Researcher: The target is polyhydroxyalkanoic acid synthase from Bacteria, possibly just one domain of it, and the binder is an antibody Fv with a heavy chain (HC) and a light chain (LC), each numbered sequentially.

Target: MHIQVPYKHSKDKLDAYNKTKSIITSDYFNQWDVEVEIECAEEHPRIIVQGSGFRLQVNFEETSCEAYLELGLKYKLFQGIIEKKITNELSRKL

Starting binder: VH: EVQLVESGGGLVQPGGSLRLSCAASGFTFSSALMHWVRQAPGKGLEWVASINTSDGSTSYADSVKGRFTISADTSKNTAYLQMNSLRAEDTAVYYCARSTYEYDSDTDLLKELMDYWGQGTLVTVSS VL: DIQMTQSPSSLSASVGDRVTITCRASQSVRSKLAWYQQKPGKAPKLLIYSASYLASGVPSRFSGSRSGTDFTLTISSLQPEDFATYYCQQQYNSVDTFGQGTKVEIK

Modelled complex:
Amino acid sequence: MHIQVPYKHSKDKLDAYNKTKSIITSDYFNQWDVEVEIECAEEHPRIIVQGSGFRLQVNFEETSCEAYLELGLKYKLFQGIIEKKITNELSRKL
Amino acid sequence: EVQLVESGGGLVQPGGSLRLSCAASGFTFSSALMHWVRQAPGKGLEWVASINTSDGSTSYADSVKGRFTISADTSKNTAYLQMNSLRAEDTAVYYCARSTYEYDSDTDLLKELMDYWGQGTLVTVSS
Amino acid sequence: DIQMTQSPSSLSASVGDRVTITCRASQSVRSKLAWYQQKPGKAPKLLIYSASYLASGVPSRFSGSRSGTDFTLTISSLQPEDFATYYCQQQYNSVDTFGQGTKVEIK
Repeated sequence: MHIQVPYKHSKDKLDAYNKTKSIITSDYFNQWDVEVEIECAEEHPRIIVQGSGFRLQVNFEETSCEAYLELGLKYKLFQGIIEKKITNELSRKL
Repeated sequence: EVQLVESGGGLVQPGGSLRLSCAASGFTFSSALMHWVRQAPGKGLEWVASINTSDGSTSYADSVKGRFTISADTSKNTAYLQMNSLRAEDTAVYYCARSTYEYDSDTDLLKELMDYWGQGTLVTVSS
Repeated sequence: DIQMTQSPSSLSASVGDRVTITCRASQSVRSKLAWYQQKPGKAPKLLIYSASYLASGVPSRFSGSRSGTDFTLTISSLQPEDFATYYCQQQYNSVDTFGQGTKVEIK
């Protein structure tokens, strides 16, 4: 699944990356009661979140961030809710 | 009222095949997480397979991969377990179960409940 | 793979006793753990979901708790109808692993 979020409050892709990095933390995923491994690569910039049954990759392009979400068996029933929450969270900050 | 009724169990020789059915009612079957769980005589519960009926995605226990296939027919509100290349260790009561979810939009906490089970159907694999 | 180890395998207790059954996960499953009661010849019945939430219609003498990867089912005052086998189940990944069970016998 692909989510595109145009920047409204970010100066550039690095600014958007740093804002997203402060939001997408292990504490953020505690509300979903999941453990995640988060890889932040400033040189792209890109953030990858990997948990049991989901993977989120966020690429920061010049004018928008591009989020790619993969959901496993147990989370697919809630794909619309999860997509909406990711989109809303990023749109509000970025 | 949610009901799950298994059928199709019986006696089969090693190497044989059986298809189990789980007839479901009382919930929206086209968007459900369904499971098969088995229990060998005098033994504990063993999860076998799961299917998300909305997209057909599946998961299997290593002990049955390549031999068993879980499927669903949403037009019949029925889940199936096709069991091939049966072995003596597959002898068990096979239960069908459904997971429900509780979701709290204020906290975003998602909780799974495997709360409805059928009565089970006995599969005996013996020479 | 996640292994669930229950202890004890069996126990005997008197009506009114406090009974504690434990389940240990080989790795973190967060709070994604359920407890079931099974009586002879019957399907399992959900008691506790998400480690500590009481399922609908289950008596309040049943409770669940988590400390890291250790999970506890407690029956505060054992009743005659609580004679059964109890199973934990992790639901963290797509493989829903059960513990081996704990048989509770009324003395």

Modeller: Every structure and binding effect discussed here is computed, not measured, and could be wrong.

Researcher: The first candidate combines HC S31G in CDR-H1 with LC R30W in CDR-L1. What happens?

Modeller: Predicted affinity decreases, so the start remains the running best. LC Arg30 bonds to target Asn30 and forms salt bridges with Asp33 and Glu35. Trp30 still covers that patch but makes none of those polar contacts. Losing a positive charge beside two acids probably hurts. HC position 31 only grazes target Leu77 either way.

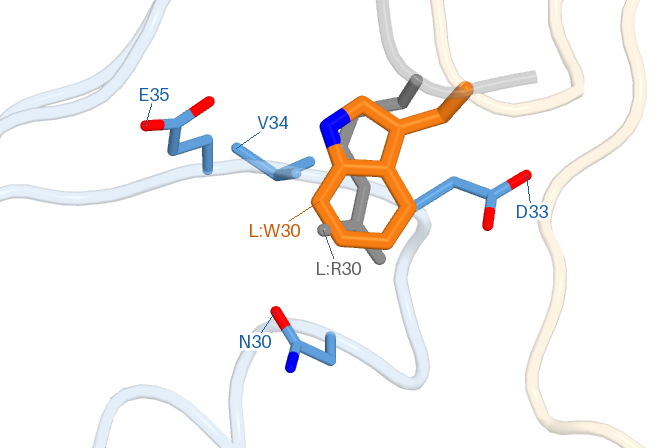
LC R30W, with the old side chain in gray, the new one in orange and target Asn30, Asp33, Val34 and Glu35 in blue. Dashes in these pictures mark polar contacts in a single prediction; the text goes by what most predictions agree on, which may be fewer bonds.

Researcher: Next, from the starting design, come two CDR-H3 changes, HC Y101L and L109F.

Modeller: Predicted affinity increases, and both changes carry forward. HC Tyr101 bonds to the backbone of target Lys74 and lies against Leu77 and Phe78. Leu101 gives up the bond but keeps both greasy neighbours, while Phe109 gains contact with target Asp33. A nonpolar side chain plausibly suits Leu77 and Phe78, though the pair can't be separated here.

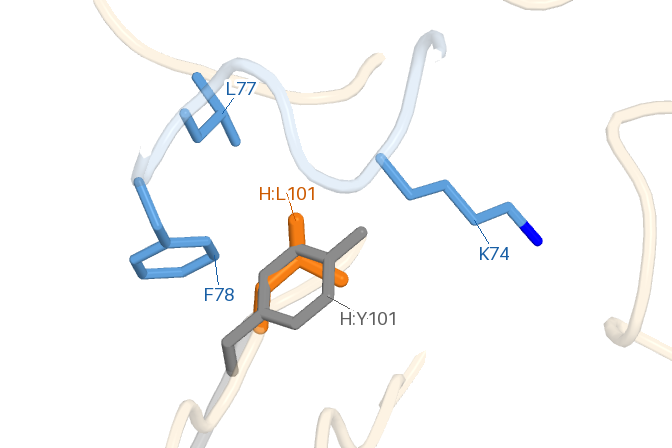
HC Y101L beside target Lys74, Leu77 and Phe78.

Researcher: On that new running best, consider HC S54L in CDR-H2, HC T107H in CDR-H3 and LC R30Y.

Modeller: Predicted affinity decreases sharply, and none of the three is kept. LC Tyr30 holds a hydrogen bond to target Asn30 and adds one to the backbone of Glu35, but the salt bridge with Asp33 is gone. HC Leu54 gains packing on Leu77, whereas His107 loses Thr107's contact with Gln31. The missing positive charge at LC 30 is a likely contributor, not a proven one.

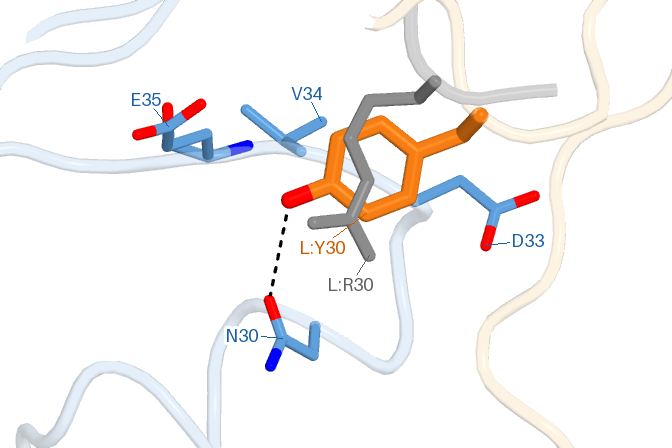
LC R30Y beside target Asn30, Asp33, Val34 and Glu35.

Researcher: What about HC D106L and D108Y, both in CDR-H3, with LC Y92S in CDR-L3?

Modeller: Again predicted affinity falls by a large margin, leaving the running best unchanged. HC Asp108 pairs with target Lys85 and bonds to Trp32; Tyr108 touches both residues without those polar links. HC position 106 loses its backbone bond to Lys85. LC Ser92 keeps a backbone bond to Ser52 but loses Tyr92's packing and its side-chain bond to the backbone of Glu35. Several contacts vanish together, so no single change can be blamed.

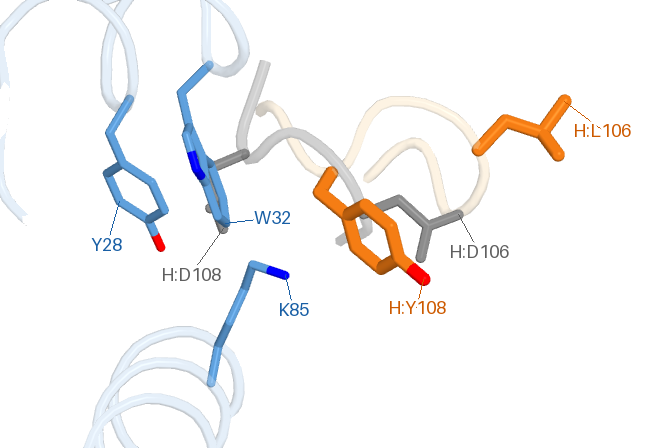
HC D106L and D108Y beside target Tyr28, Trp32 and Lys85.

Researcher: The next candidate has HC S31R, HC L101I and LC D96G, the last in CDR-L3.

Modeller: Predicted affinity decreases, and the running best stands. HC Ile101 touches the same Leu77 and Phe78 as Leu101 did, and Arg31 still only brushes Leu77. The clear loss is LC Asp96's salt bridge with target Lys74, since glycine has no side chain to carry a charge. That is the likeliest reason.

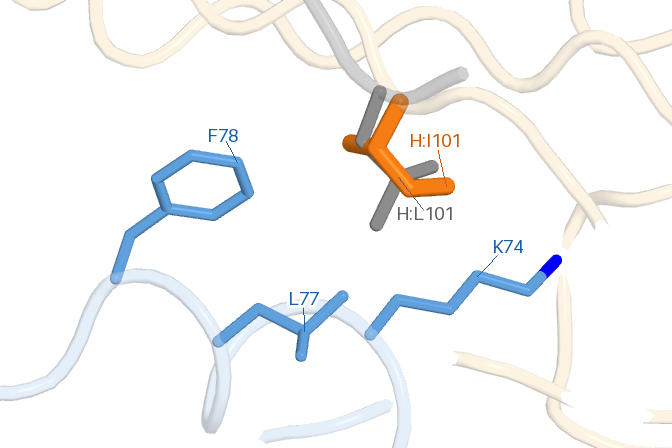
HC L101I beside target Lys74, Leu77 and Phe78.

Researcher: Now HC F109I, with LC N93T and S94E in CDR-L3.

Modeller: Predicted affinity increases, and all three changes join the running best. LC Ser94 hardly meets the target, but Glu94 packs on Gly72 and Leu73 and bonds to Leu73's backbone. HC Ile109 rests on Trp32 instead of Asp33, and LC Thr93 keeps its backbone bond to Lys74. Glu94's longer, polar side chain may account for much of the gain, even though a few contacts elsewhere disappear.

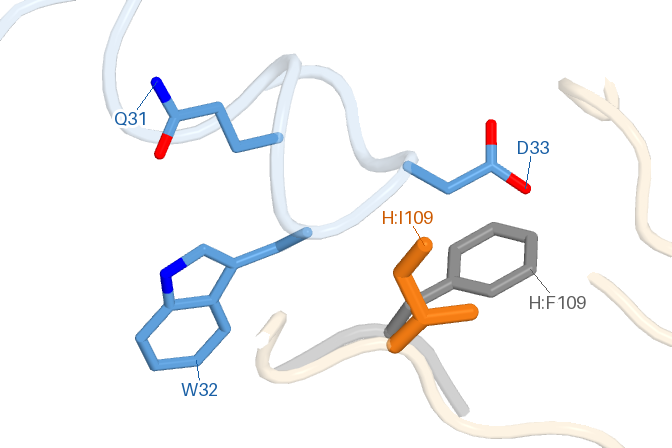
HC F109I beside target Gln31, Trp32 and Asp33.

Researcher: From there, take HC S50I and S54N in CDR-H2 with Y103I in CDR-H3.

Modeller: Predicted affinity decreases, so these are dropped. HC Ile50 and Asn54 gain packing on Leu73 and Leu77 respectively. Ile103, however, keeps only Phe78 of the three residues Tyr103 covers, losing Ile81 and Ile82. Nearby, HC Asn52 loses its packing on Leu73 and Asp55 its packing on Lys76. The bulkier residue at 50 may disturb its neighbours, but that is only a guess.

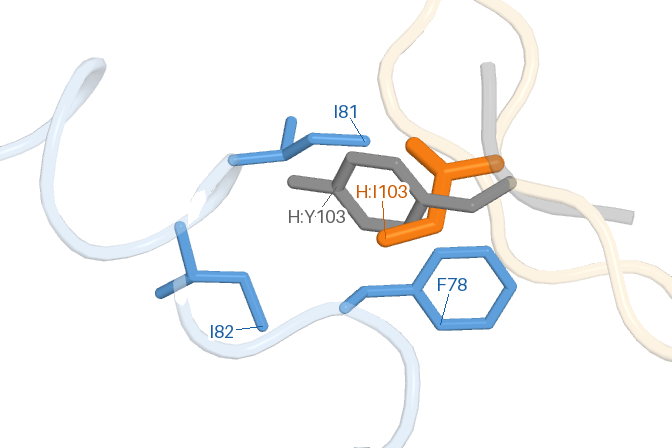
HC Y103I beside target Phe78, Ile81 and Ile82.

Researcher: Suppose HC S54N and Y103I are paired with D108A instead.

Modeller: This time predicted affinity increases, and the three changes carry forward. HC Ile103 now touches Phe78, Ile81 and Ile82, just as Tyr103 did. Ala108 still packs on Trp32 and Lys85, but Asp108's salt bridge with Lys85 and bond to Trp32 are gone. The contacts alone don't explain why giving those up comes with a gain.

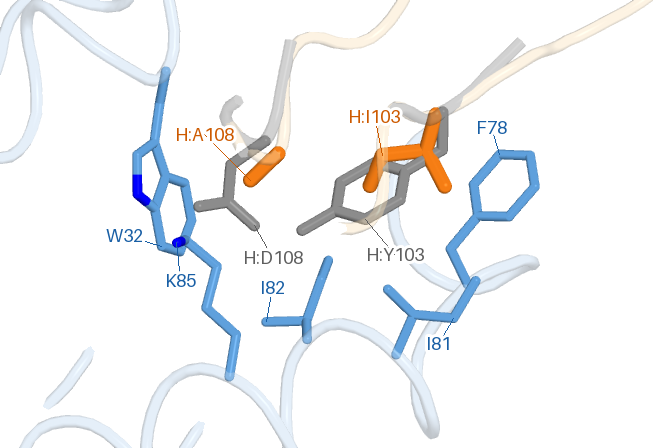
HC Y103I and D108A beside target Trp32, Phe78, Ile81, Ile82 and Lys85.

Researcher: On this running best, what do HC L33P in CDR-H1, N52D in CDR-H2 and T107S in CDR-H3 do?

Modeller: They decrease predicted affinity, and the running best is unchanged. HC Asn52 bonds through its side chain to the backbone of target Leu73 and packs on Leu73 and Leu77. Asp52 keeps only the Leu73 packing. Pro33 trades contact with Lys74 for Leu77, and Ser107 matches Thr107's light touch. Losing the Asn52 bond is a plausible cause.

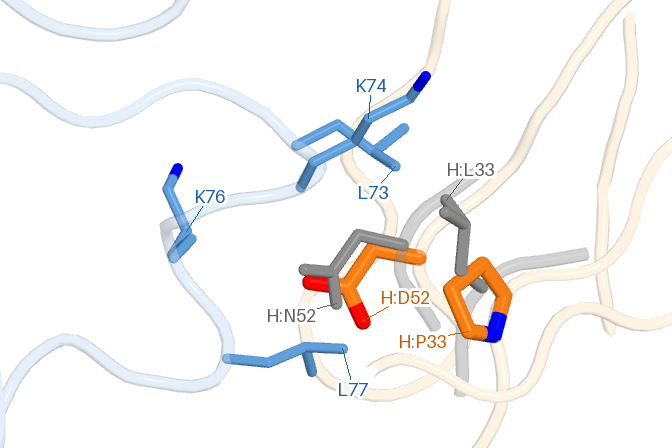
HC L33P and N52D beside target Leu73, Lys74, Lys76 and Leu77.

Researcher: And HC S31H together with I103Y and A108D?

Modeller: Predicted affinity decreases, and none is adopted. HC Tyr103 covers the same three target residues as Ile103, and Asp108 regains both the salt bridge with Lys85 and the bond to Trp32. His31 still just skims Leu77. Elsewhere, Ile109 loses Asp33 and LC Lys32 loses its salt bridge with Asp33. The contacts don't settle the matter, but the extra salt bridge at 108 clearly doesn't guarantee a gain.

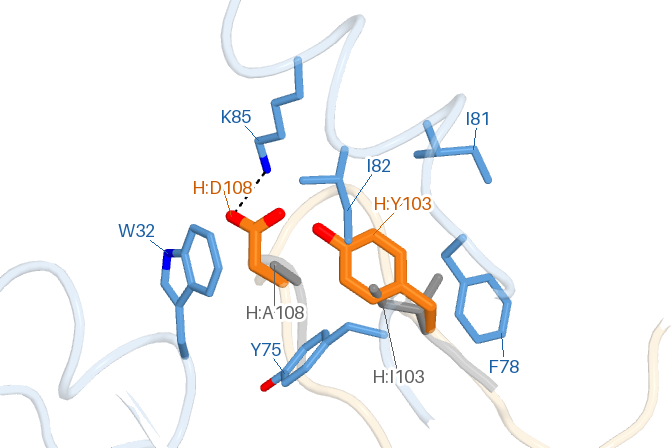
HC I103Y and A108D beside target Trp32, Tyr75, Phe78, Ile81, Ile82 and Lys85.

Researcher: Next, HC T107A and A108F.

Modeller: Predicted affinity decreases, leaving the running best in place. HC Phe108 reaches more of the target, adding Ile81 and Ile82 to Trp32 and Lys85, but Ile103 then loses those same two isoleucines. The large ring probably displaces a neighbour rather than adding to it. Ala107 makes only faint contact, much like Thr107.

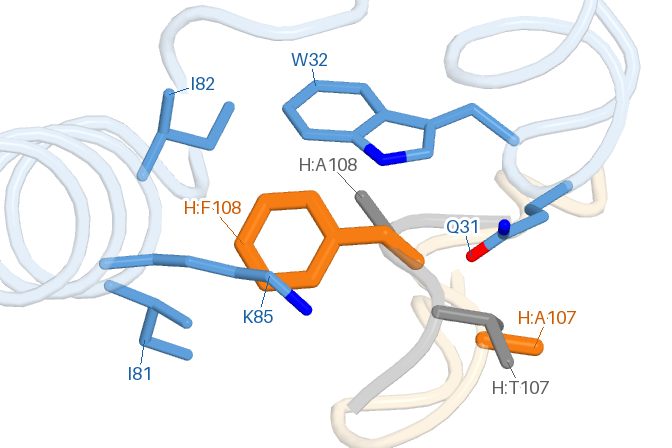
HC T107A and A108F beside target Gln31, Trp32, Ile81, Ile82 and Lys85.

Researcher: How do HC N52G, HC L110Y and LC Y92W fare?

Modeller: Predicted affinity drops a long way, and all three are discarded. HC Gly52 has no side chain to bond to Leu73's backbone, and its packing is nearly gone. LC Trp92 packs on Val34, Glu35 and Ser52 but lacks Tyr92's bond to the backbone of Glu35. HC Tyr110 contacts the same residues as Leu110. Lost hydrogen bonds at HC 52 and LC 92 probably both matter.

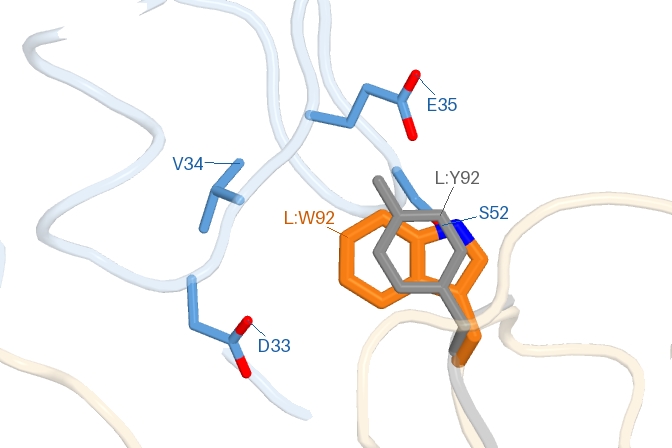
LC Y92W beside target Asp33, Val34, Glu35 and Ser52.

Researcher: Then HC I109V, LC S31M in CDR-L1 and LC D96E.

Modeller: Predicted affinity is essentially unchanged, so the running best is kept. HC Val109 still packs on Trp32 and Asp33. LC Met31 retains the backbone bond to Asp33 and adds packing there, while Glu96 preserves the salt bridge with Lys74. These are conservative swaps, with charge and greasiness largely maintained.

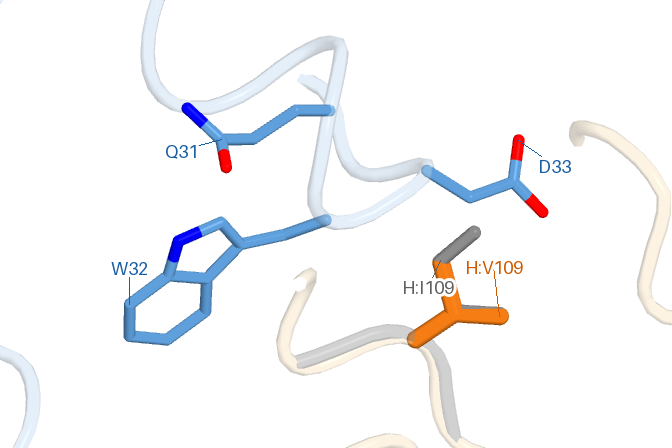
HC I109V beside target Gln31, Trp32 and Asp33.

Researcher: What follows from HC S59Y in CDR-H2, with A108S and E112Q in CDR-H3?

Modeller: Predicted affinity decreases, and the running best holds. HC Glu112 packs on target Lys74 and forms a salt bridge with it; neutral Gln112 scarcely reaches it. Tyr59 gains packing on Leu73, and Ser108 keeps Ala108's contacts. The lost charge pair is the likeliest culprit.

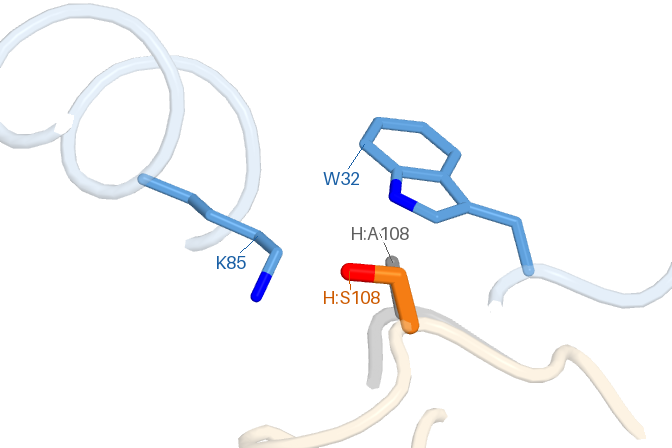
HC A108S beside target Trp32 and Lys85.

Researcher: Consider HC L101Y and I103Y together.

Modeller: Predicted affinity decreases greatly, and neither is kept. HC Tyr101 loses Leu101's contact with Lys74, though it still meets Leu77 and Phe78. Tyr103 holds on to Ile81 but loses Phe78 and Ile82. Two larger, more polar side chains seem to fit this greasy patch less well as a pair.

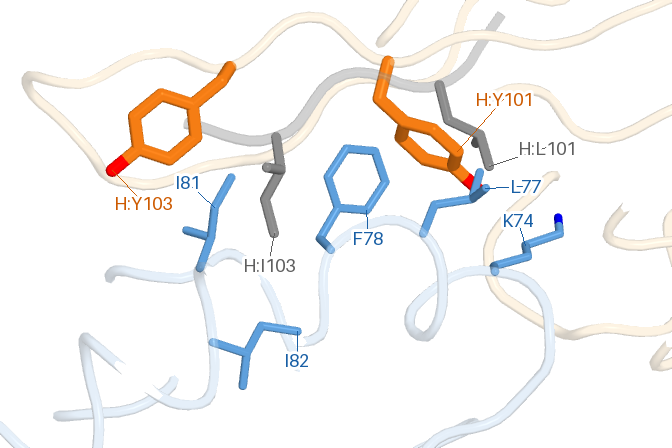
HC L101Y and I103Y beside target Lys74, Leu77, Phe78, Ile81 and Ile82.

Researcher: And HC L33F, HC D55E and LC R30S?

Modeller: Predicted affinity decreases, so nothing carries over. LC Ser30 bonds to Asp33's backbone but loses both salt bridges and the contacts with Asn30, Val34 and Glu35. HC Glu55, despite keeping its charge, loses Asp55's salt bridge with Lys76. Phe33 touches what Leu33 did. Fewer charge pairs probably explain the drop.

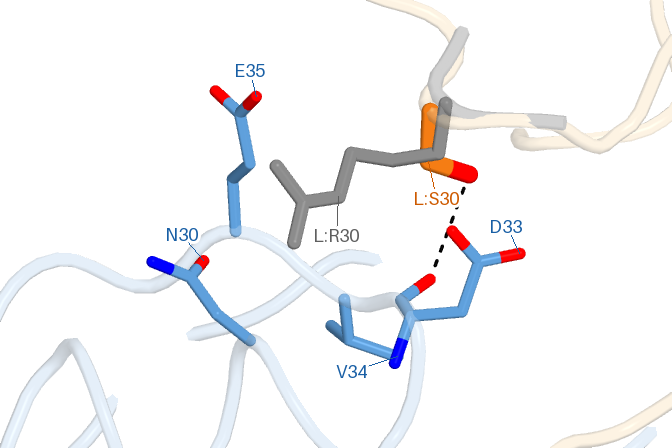
LC R30S beside target Asn30, Asp33, Val34 and Glu35.

Researcher: Now HC L33M, with LC Y92V and E94T.

Modeller: Predicted affinity decreases markedly, and the running best remains. LC Val92 keeps only the backbone bond to Ser52, and Thr94 loses Glu94's packing on Gly72 and bond to Leu73's backbone. HC Met33 contacts the same residues as Leu33. The two shorter light-chain residues likely reach too little of the target.

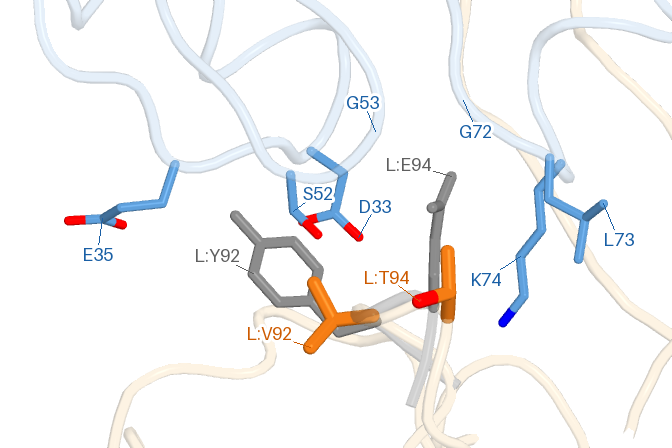
LC Y92V and E94T beside target Asp33, Glu35, Ser52, Gly53, Gly72, Leu73 and Lys74.

Researcher: What about HC E102V and T107Y in CDR-H3 with LC Y92R?

Modeller: Predicted affinity decreases, and the running best is retained. LC Arg92 merely skims Glu35 and Ser52, losing both of Tyr92's hydrogen bonds. HC Tyr107 gains packing on Gln31, while Val102 touches Phe78 as lightly as Glu102 did. The lost bonds at LC 92 seem to outweigh that gain.

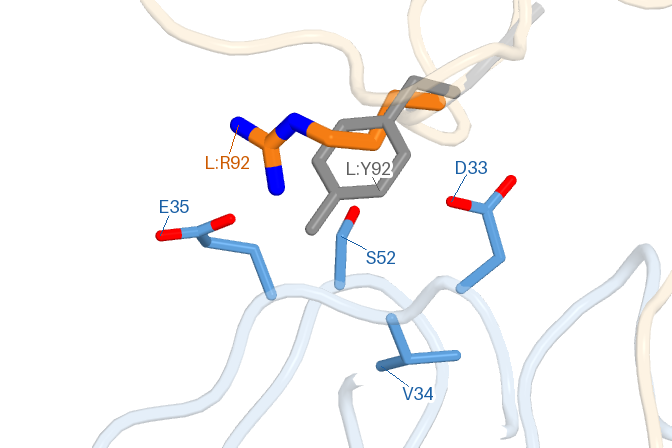
LC Y92R beside target Asp33, Val34, Glu35 and Ser52.

Researcher: Which design is best overall?

Modeller: The one carrying HC S54N, Y101L, Y103I, D108A and L109I, with LC N93T and S94E. Its predicted affinity is far above the start's.

Final binder: VH: EVQLVESGGGLVQPGGSLRLSCAASGFTFSSALMHWVRQAPGKGLEWVASINTNDGSTSYADSVKGRFTISADTSKNTAYLQMNSLRAEDTAVYYCARSTLEIDSDTAILKELMDYWGQGTLVTVSS VL: DIQMTQSPSSLSASVGDRVTITCRASQSVRSKLAWYQQKPGKAPKLLIYSASYLASGVPSRFSGSRSGTDFTLTISSLQPEDFATYYCQQQYTEVDTFGQGTKVEIK

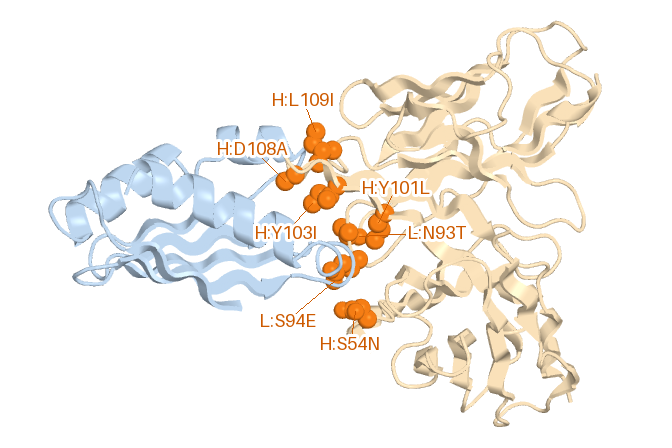
The whole final complex, with the target in pale blue, the binder in pale orange and the side chains that differ from the start as orange spheres.

Researcher: So what does this target want from a binder?

Modeller: The predictions favor matching its charges and covering its greasy patch. At LC 30, they favor arginine facing Asp33 and Glu35; Trp, Tyr and Ser all appear in weaker candidates. Lys74 calls for acids at LC 96, where Asp or Glu serves, and at HC 112. HC Asp55 suits Lys76, and the longer Glu loses that link.

LC Tyr92 combines packing with a side-chain bond, and Ser, Trp, Val and Arg each lose that bond. HC Asn52 and LC Glu94 are worth keeping for their bonds to Leu73's backbone.

Around Leu77, Phe78, Ile81 and Ile82, the favored choices are leucine at HC 101 and isoleucine at HC 103. HC 109 accepts Ile or Val near Trp32. At HC 108, small alanine is preferred: candidates with Asp, Phe or Ser there fall behind it, so avoid bulk, and don't assume a salt bridge with Lys85 will help. Most of these changes were made in groups, so each lesson is a lead rather than an isolated effect.